Side-chain requirements of a minibinder for a Chondromyces STAS/SEC14 domain

A surface that mixes nonpolar patches with charges of both signs sets a binder a twofold problem: it must cover the hydrocarbon without leaving polar groups unpaired. The site studied here, on a STAS/SEC14 domain-containing protein from Chondromyces, is such a surface. All structures and outcomes below are computed rather than measured, and each change in binding is a model's prediction.

The target sequence is MFLIKVDRIRALVLCTLWGRIELDEMRRFDTEFGDALTCLQGRNIRINADFRGLKPVAPQIAEILRRRQEHALDCGATKIAEVADSEVLSLQLTRIARESGADRITRRFPTDLAARVWLLDDQA

The starting binder, a helical chain of 88 residues, is NEEDEEKEKEIEELYYEAVDILEELEKEIKKKKGKLKKIGMKIYEILAQSLFGGDYEEGKKAVDEGLKEFPEEKEKLEKFLEIFKKIN

The binder's first helix lies mainly along target loops bearing Arg20, Lys55 and Pro56, while its second faces the target helix bearing Val88, Leu91 and Arg95. Each mutant is built from and compared with the incumbent, the best design so far.

The first mutant has alanine in place of Glu26, which lies near the target's like-charged Glu87, and leucine in place of Phe52, a second-helix residue resting against target Pro56, Val88, Leu91 and Gln92. With these edits, the binder is expected to bind less tightly. No reliable pose emerges, and neither edit can be singled out.

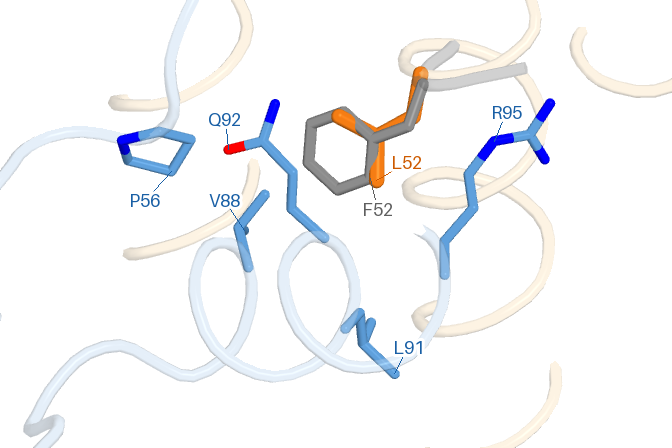
Leucine in place of Phe52 near target Pro56, Val88, Leu91, Gln92 and Arg95, with the old side chain gray, the new one orange and target residues blue. Dashes in these pictures mark polar contacts in a single prediction; a bond that most other predictions lack is treated as absent in the text.

Arginine in place of Glu23 alters a first-helix residue that forms a salt bridge with target Lys55. Relative to the incumbent, predicted binding deteriorates sharply. The complex cannot be modelled with confidence, but the charge reversal presumably turns attraction into repulsion.

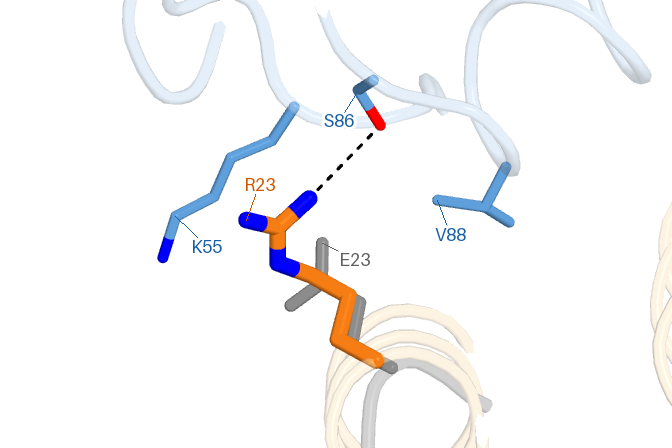
Arginine in place of Glu23, with target Lys55, Ser86 and Val88.

Next comes arginine in place of Asp20, another partner of target Lys55, with serine in place of Phe52, the ring against target Pro56 and Val88. The model rates this a much worse binder. Its placement is uncertain, and either a lost ion pair or lost nonpolar surface could be responsible.

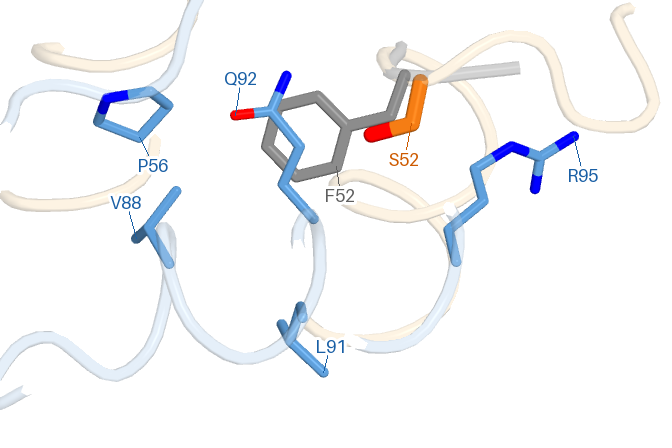
Serine in place of Phe52, laid onto the earlier design's pose, with target Pro56, Val88, Leu91, Gln92 and Arg95.

Another mutant has alanine in place of Glu8, which grazes target Leu23 and Gln60, and tryptophan in place of Gly53, which grazes target Arg95. Swapped into the incumbent, these edits impair predicted binding. The indole may crowd the target helix, although there is no dependable structure to check.

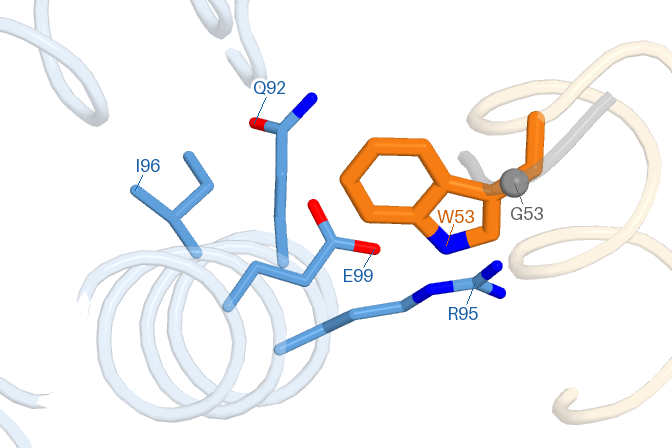
Tryptophan in place of Gly53, with target Gln92, Arg95, Ile96 and Glu99.

Phenylalanine in place of Tyr15, which lies against target Ala58 and Pro59, is paired with histidine in place of Ala62, a third-helix residue clear of the target. The binder is expected to bind more tightly, and this mutant becomes the incumbent. Phe15 also reaches target Pro56 and Val57, while His62 makes no lasting contact. A ring without a hydroxyl plausibly suits this nonpolar loop, though the edits are not tested apart.

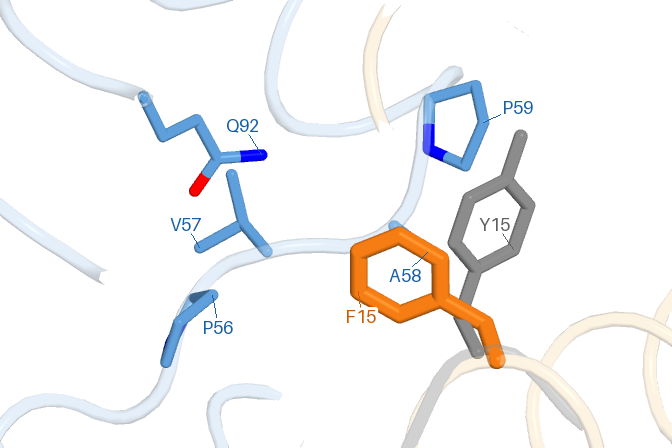
Phenylalanine in place of Tyr15, with target Pro56, Val57, Ala58, Pro59 and Gln92.

Glutamate in place of Asp20 lengthens a partner of target Lys55, while phenylalanine in place of Leu22 enlarges a residue that brushes target Val88. Predicted binding deteriorates. Neither new side chain holds a contact, and binder Glu8 now pairs with target Arg27, suggesting that the first helix has shifted.

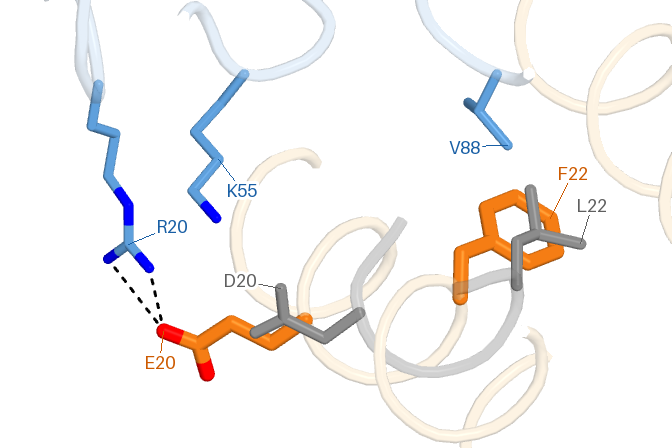
Glutamate in place of Asp20 and phenylalanine in place of Leu22, with target Arg20, Lys55 and Val88.

The following mutant combines glutamate in place of Lys9, aspartate in place of Gln49, methionine in place of Ser50 and valine in place of Gly54. Of the old residues, only Gln49 steadily engages the target, through a hydrogen bond to Arg95. This is probably a much worse binder. No credible pose is found, leaving the cause unresolved, though valine may strain a binder loop that held glycine.

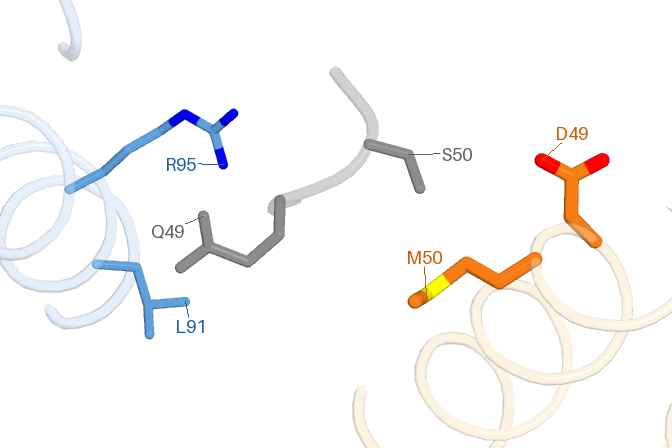
Aspartate in place of Gln49 and methionine in place of Ser50, laid onto the earlier design's pose, with target Leu91 and Arg95.

Tryptophan in place of Phe52 enlarges the ring set among target Pro56, Val88, Leu91 and Gln92. The edit greatly impairs predicted binding. Trp52 keeps most of those neighbors but exchanges target Leu91 for Arg95, suggesting that the hollow fits a phenyl ring better than an indole.

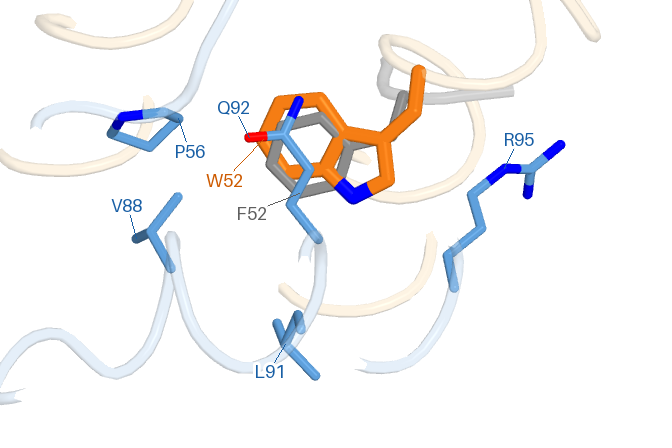
Tryptophan in place of Phe52, with target Pro56, Val88, Leu91, Gln92 and Arg95.

Histidine in place of Glu26, which touches target Glu87, accompanies serine in place of Phe52, the occupant of that hollow. The binder is expected to bind far less tightly. Its pose is unreliable, but both mutants carrying Ser52 fare badly, consistent with serine leaving the hollow unfilled.

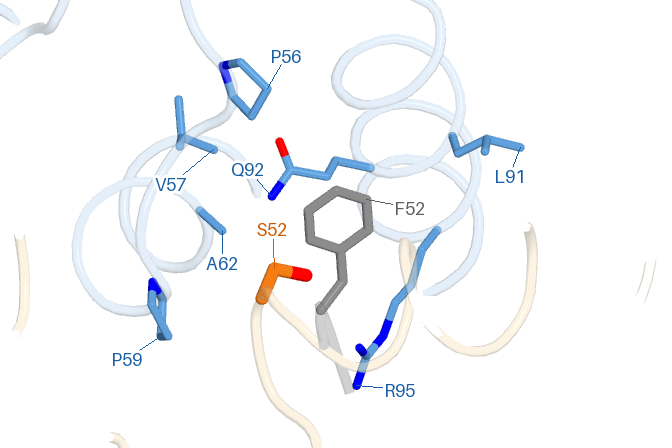
Serine in place of Phe52, with target Pro56, Val57, Pro59, Ala62, Leu91, Gln92 and Arg95.

Leucine in place of Tyr44 changes a second-helix residue that leans on target Leu91 and hydrogen-bonds to the backbone of target Val88. Predicted binding improves, and the edit is carried forward. Leu44 and binder Leu22 both meet target Val88, binder Tyr16 gains a hydrogen bond to the backbone of target Ala58, and binder Glu26 escapes its like-charge encounter with target Glu87. Although Phe15 and Phe52 lose some contact, the smaller side chain apparently lets the binder settle more favorably.

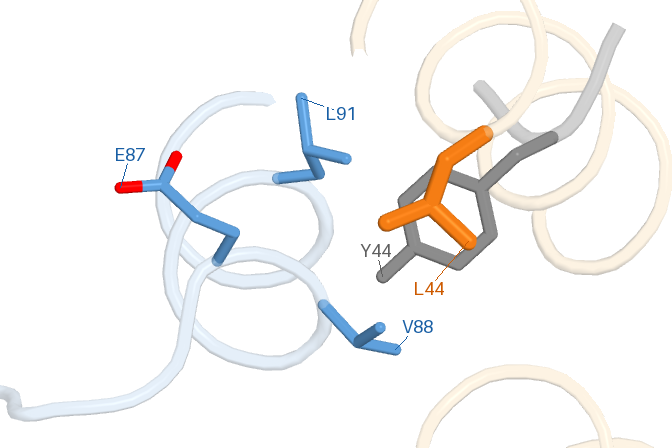
Leucine in place of Tyr44, with target Glu87, Val88 and Leu91.

Serine in place of Gly53 adds a small side chain at the fringe of target Arg95. This is probably a worse binder. Ser53 still only skims the arginine, and binder Glu23 loses some contact with target Lys55, but the contacts offer no clear explanation.

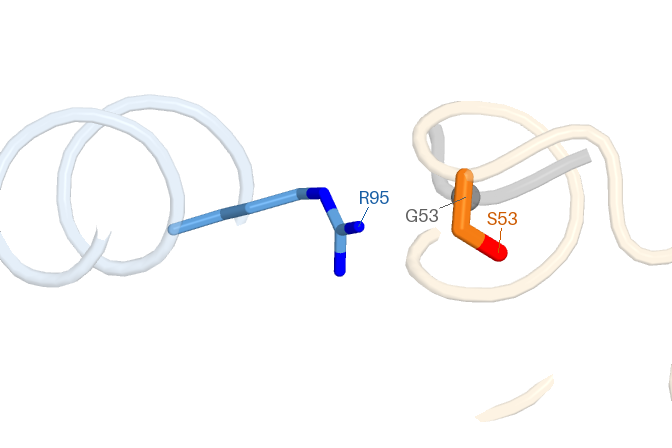
Serine in place of Gly53, with target Arg95.

Aspartate in place of Gln49, now hydrogen-bonded to the backbone of target Leu91, comes with tyrosine in place of Glu69, away from the interface. These edits scarcely alter predicted binding, and the incumbent stays. Tyr69 makes no steady contact, while Asp49 forms a salt bridge with target Arg95 that perhaps only repays the lost hydrogen bond.

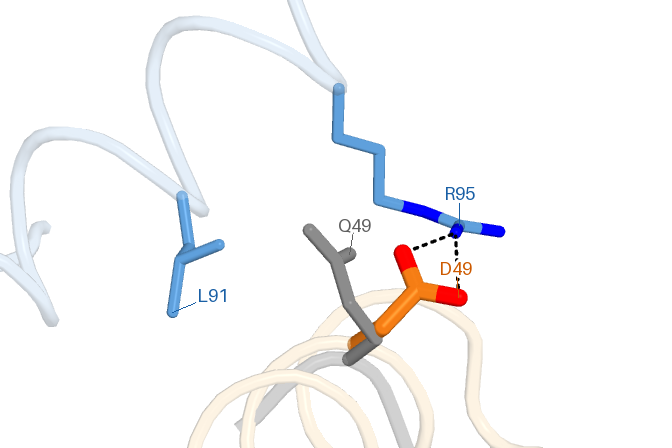
Aspartate in place of Gln49, with target Leu91 and Arg95.

Glycine in place of Tyr16 removes a ring touching target Arg20 and Ala58, and serine in place of Glu23 removes a side chain touching target Lys55 and Val88. The binder is expected to bind less tightly. Gly16 hardly reaches Arg20, Ser23 reaches nothing, and that target arginine trades binder Glu13 for Asp20. The loss of buried surface is a likely cause, perhaps compounded by glycine destabilizing the helix.

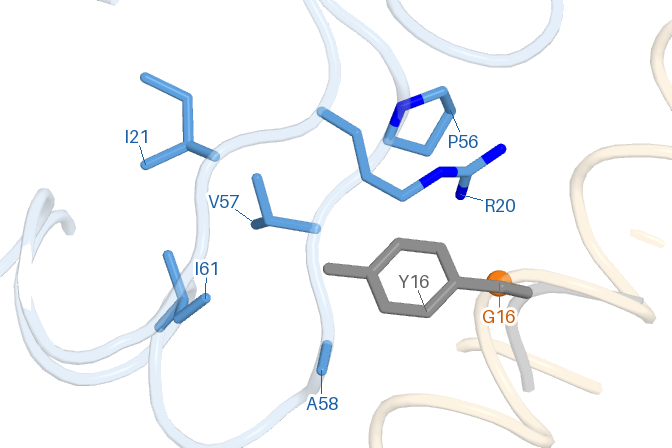
Glycine in place of Tyr16, with target Arg20, Ile21, Pro56, Val57, Ala58 and Ile61.

Methionine in place of Phe52 puts a flexible chain where the ring meets target Pro56, Leu91 and Gln92. Predicted binding deteriorates severely. Met52 retains only Gln92, and binder Tyr16 and Leu22 lose their hold on target Ala58 and Val88, respectively. Hydrophobicity alone seems insufficient, so the ring's shape probably matters.

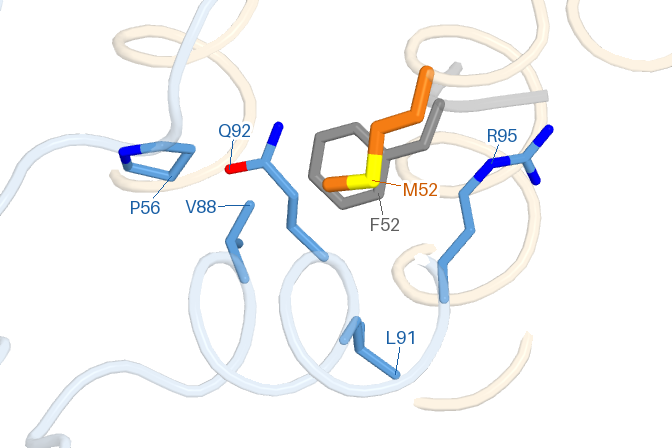
Methionine in place of Phe52, with target Pro56, Val88, Leu91, Gln92 and Arg95.

Alanine in place of Glu45, which rests on target Leu91, is combined with valine in place of Phe80, a fourth-helix residue without steady target contact. This is probably a better binder, and it becomes the incumbent. Ala45 still touches the leucine, binder Val19 reaches target Lys55, and binder Phe52 exchanges target Leu91 for Val88. Removing a charge beside a nonpolar residue may help, but Val80 could also contribute indirectly.

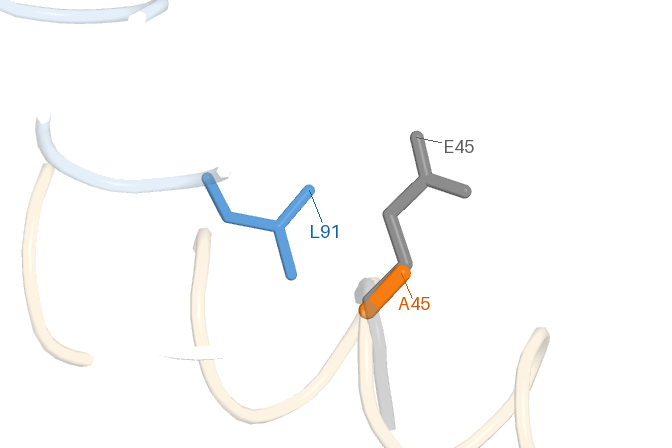
Alanine in place of Glu45, with target Leu91.

Histidine in place of Tyr16, which spans target Arg20, Lys55 and Ala58, joins leucine in place of Phe52, now against target Pro56, Val88 and Gln92. The edits impair predicted binding. His16 keeps only Arg20, while Leu52 leaves Pro56 and Val88 for target Leu91 and Arg95. Both replacements seem too small to bridge the same surfaces.

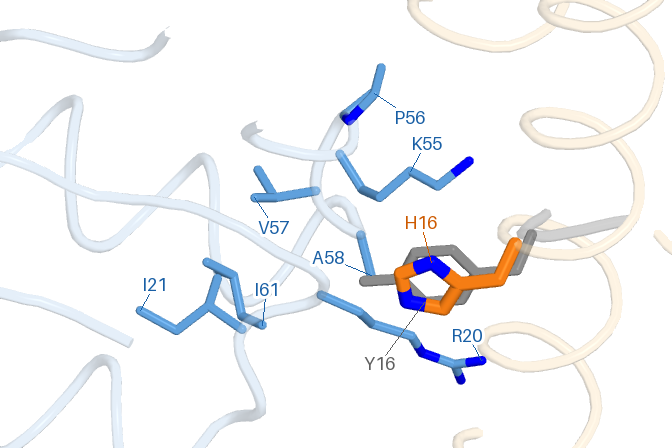
Histidine in place of Tyr16, with target Arg20, Ile21, Lys55, Pro56, Val57, Ala58 and Ile61.

In the incumbent, Glu26 now hydrogen-bonds to target Ser86 and the backbone of target Glu87 and Val88, with Leu44 also against Val88. With alanine in place of Glu26 and phenylalanine in place of Leu44, the binder is expected to bind far less tightly. Ala26 merely touches Glu87, Phe44 spreads across target Glu87, Val88 and Leu91, and binder Lys30 pairs with Glu87. These new contacts apparently cannot offset the lost hydrogen bonds, and the restored bulk may add to the cost.

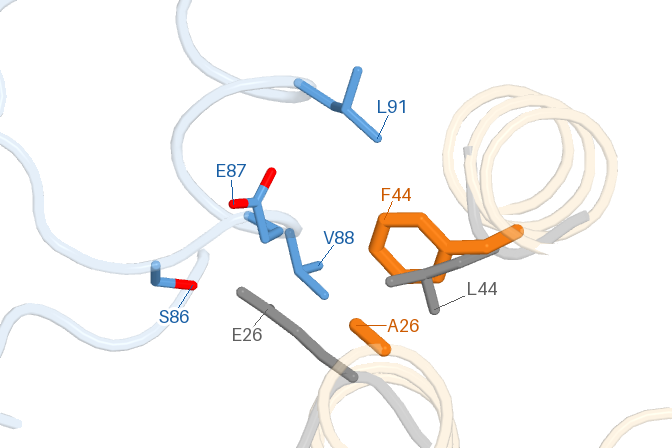
Alanine in place of Glu26 and phenylalanine in place of Leu44, with target Ser86, Glu87, Val88 and Leu91.

A further mutant has methionine in place of Glu23, the partner of target Lys55, and serine in place of Gly53, near target Arg95. It also has proline in place of Val63 and aspartate in place of Asn88, both binder residues clear of the target. Predicted binding improves, and all four edits are kept. Met23 lies against target Pro56 and Val88, while binder Asp20 continues to pair with Lys55. Ser53 was unfavorable alone and the remote edits gain no contact, so methionine's nonpolar packing is the likeliest contributor, though it is not isolated.

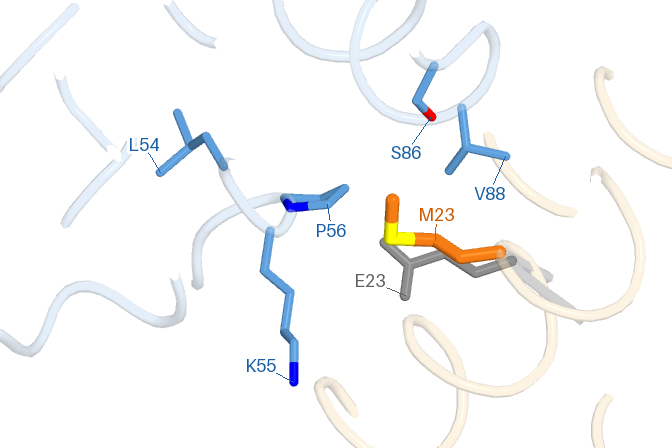
Methionine in place of Glu23, with target Leu54, Lys55, Pro56, Ser86 and Val88.

Leucine in place of Glu26 replaces the carboxylate bonded to target Ser86 and the adjoining backbone. This is probably a much worse binder. Leu26 touches target Glu87 and Val88 but forms no hydrogen bonds, and a salt bridge from binder Lys30 to Glu87 does not make up the loss. The glutamate likely caps the start of the target helix, where exposed backbone amides need an acceptor.

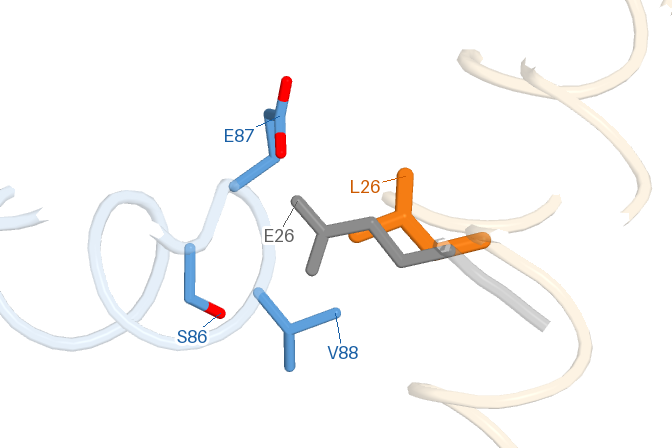
Leucine in place of Glu26, with target Ser86, Glu87 and Val88.

The best design overall carries Phe15, Met23, Leu44, Ala45, Ser53, His62, Pro63, Val80 and Asp88. Its interface is modelled with confidence, and it is predicted to bind far better than the starting binder.

Its sequence is NEEDEEKEKEIEELFYEAVDILMELEKEIKKKKGKLKKIGMKILAILAQSLFSGDYEEGKKHPDEGLKEFPEEKEKLEKVLEIFKKID

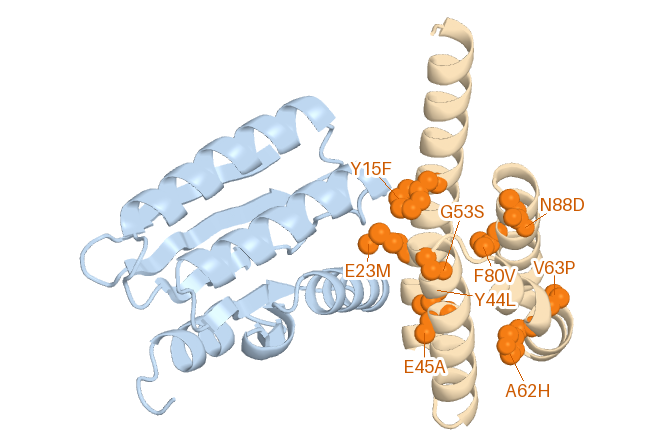
The whole final complex, with the target pale blue, the binder pale orange and side chains that differ from the start as orange spheres.

For this target, the predictions favor a closely fitted nonpolar center with specific polar partners around it. Binder position 52 wants phenylalanine among target Pro56, Val88, Leu91 and Gln92, since every larger, smaller or more flexible replacement accompanies weaker predicted binding. Binder Leu22, Met23 and Leu44 surround target Val88, while Phe15, Tyr16 and Val19 cover the target loop from Lys55 to Pro59. Binder position 26 wants a hydrogen-bond acceptor such as glutamate, despite the nearby target Glu87, and binder Glu13 and Asp20 supply acids for target Arg20 and Lys55. The predictions argue against positive charge facing Lys55, an aromatic ring at binder position 44, a smaller residue at 16, and trading the hydrogen bonds at 26 for nonpolar contact.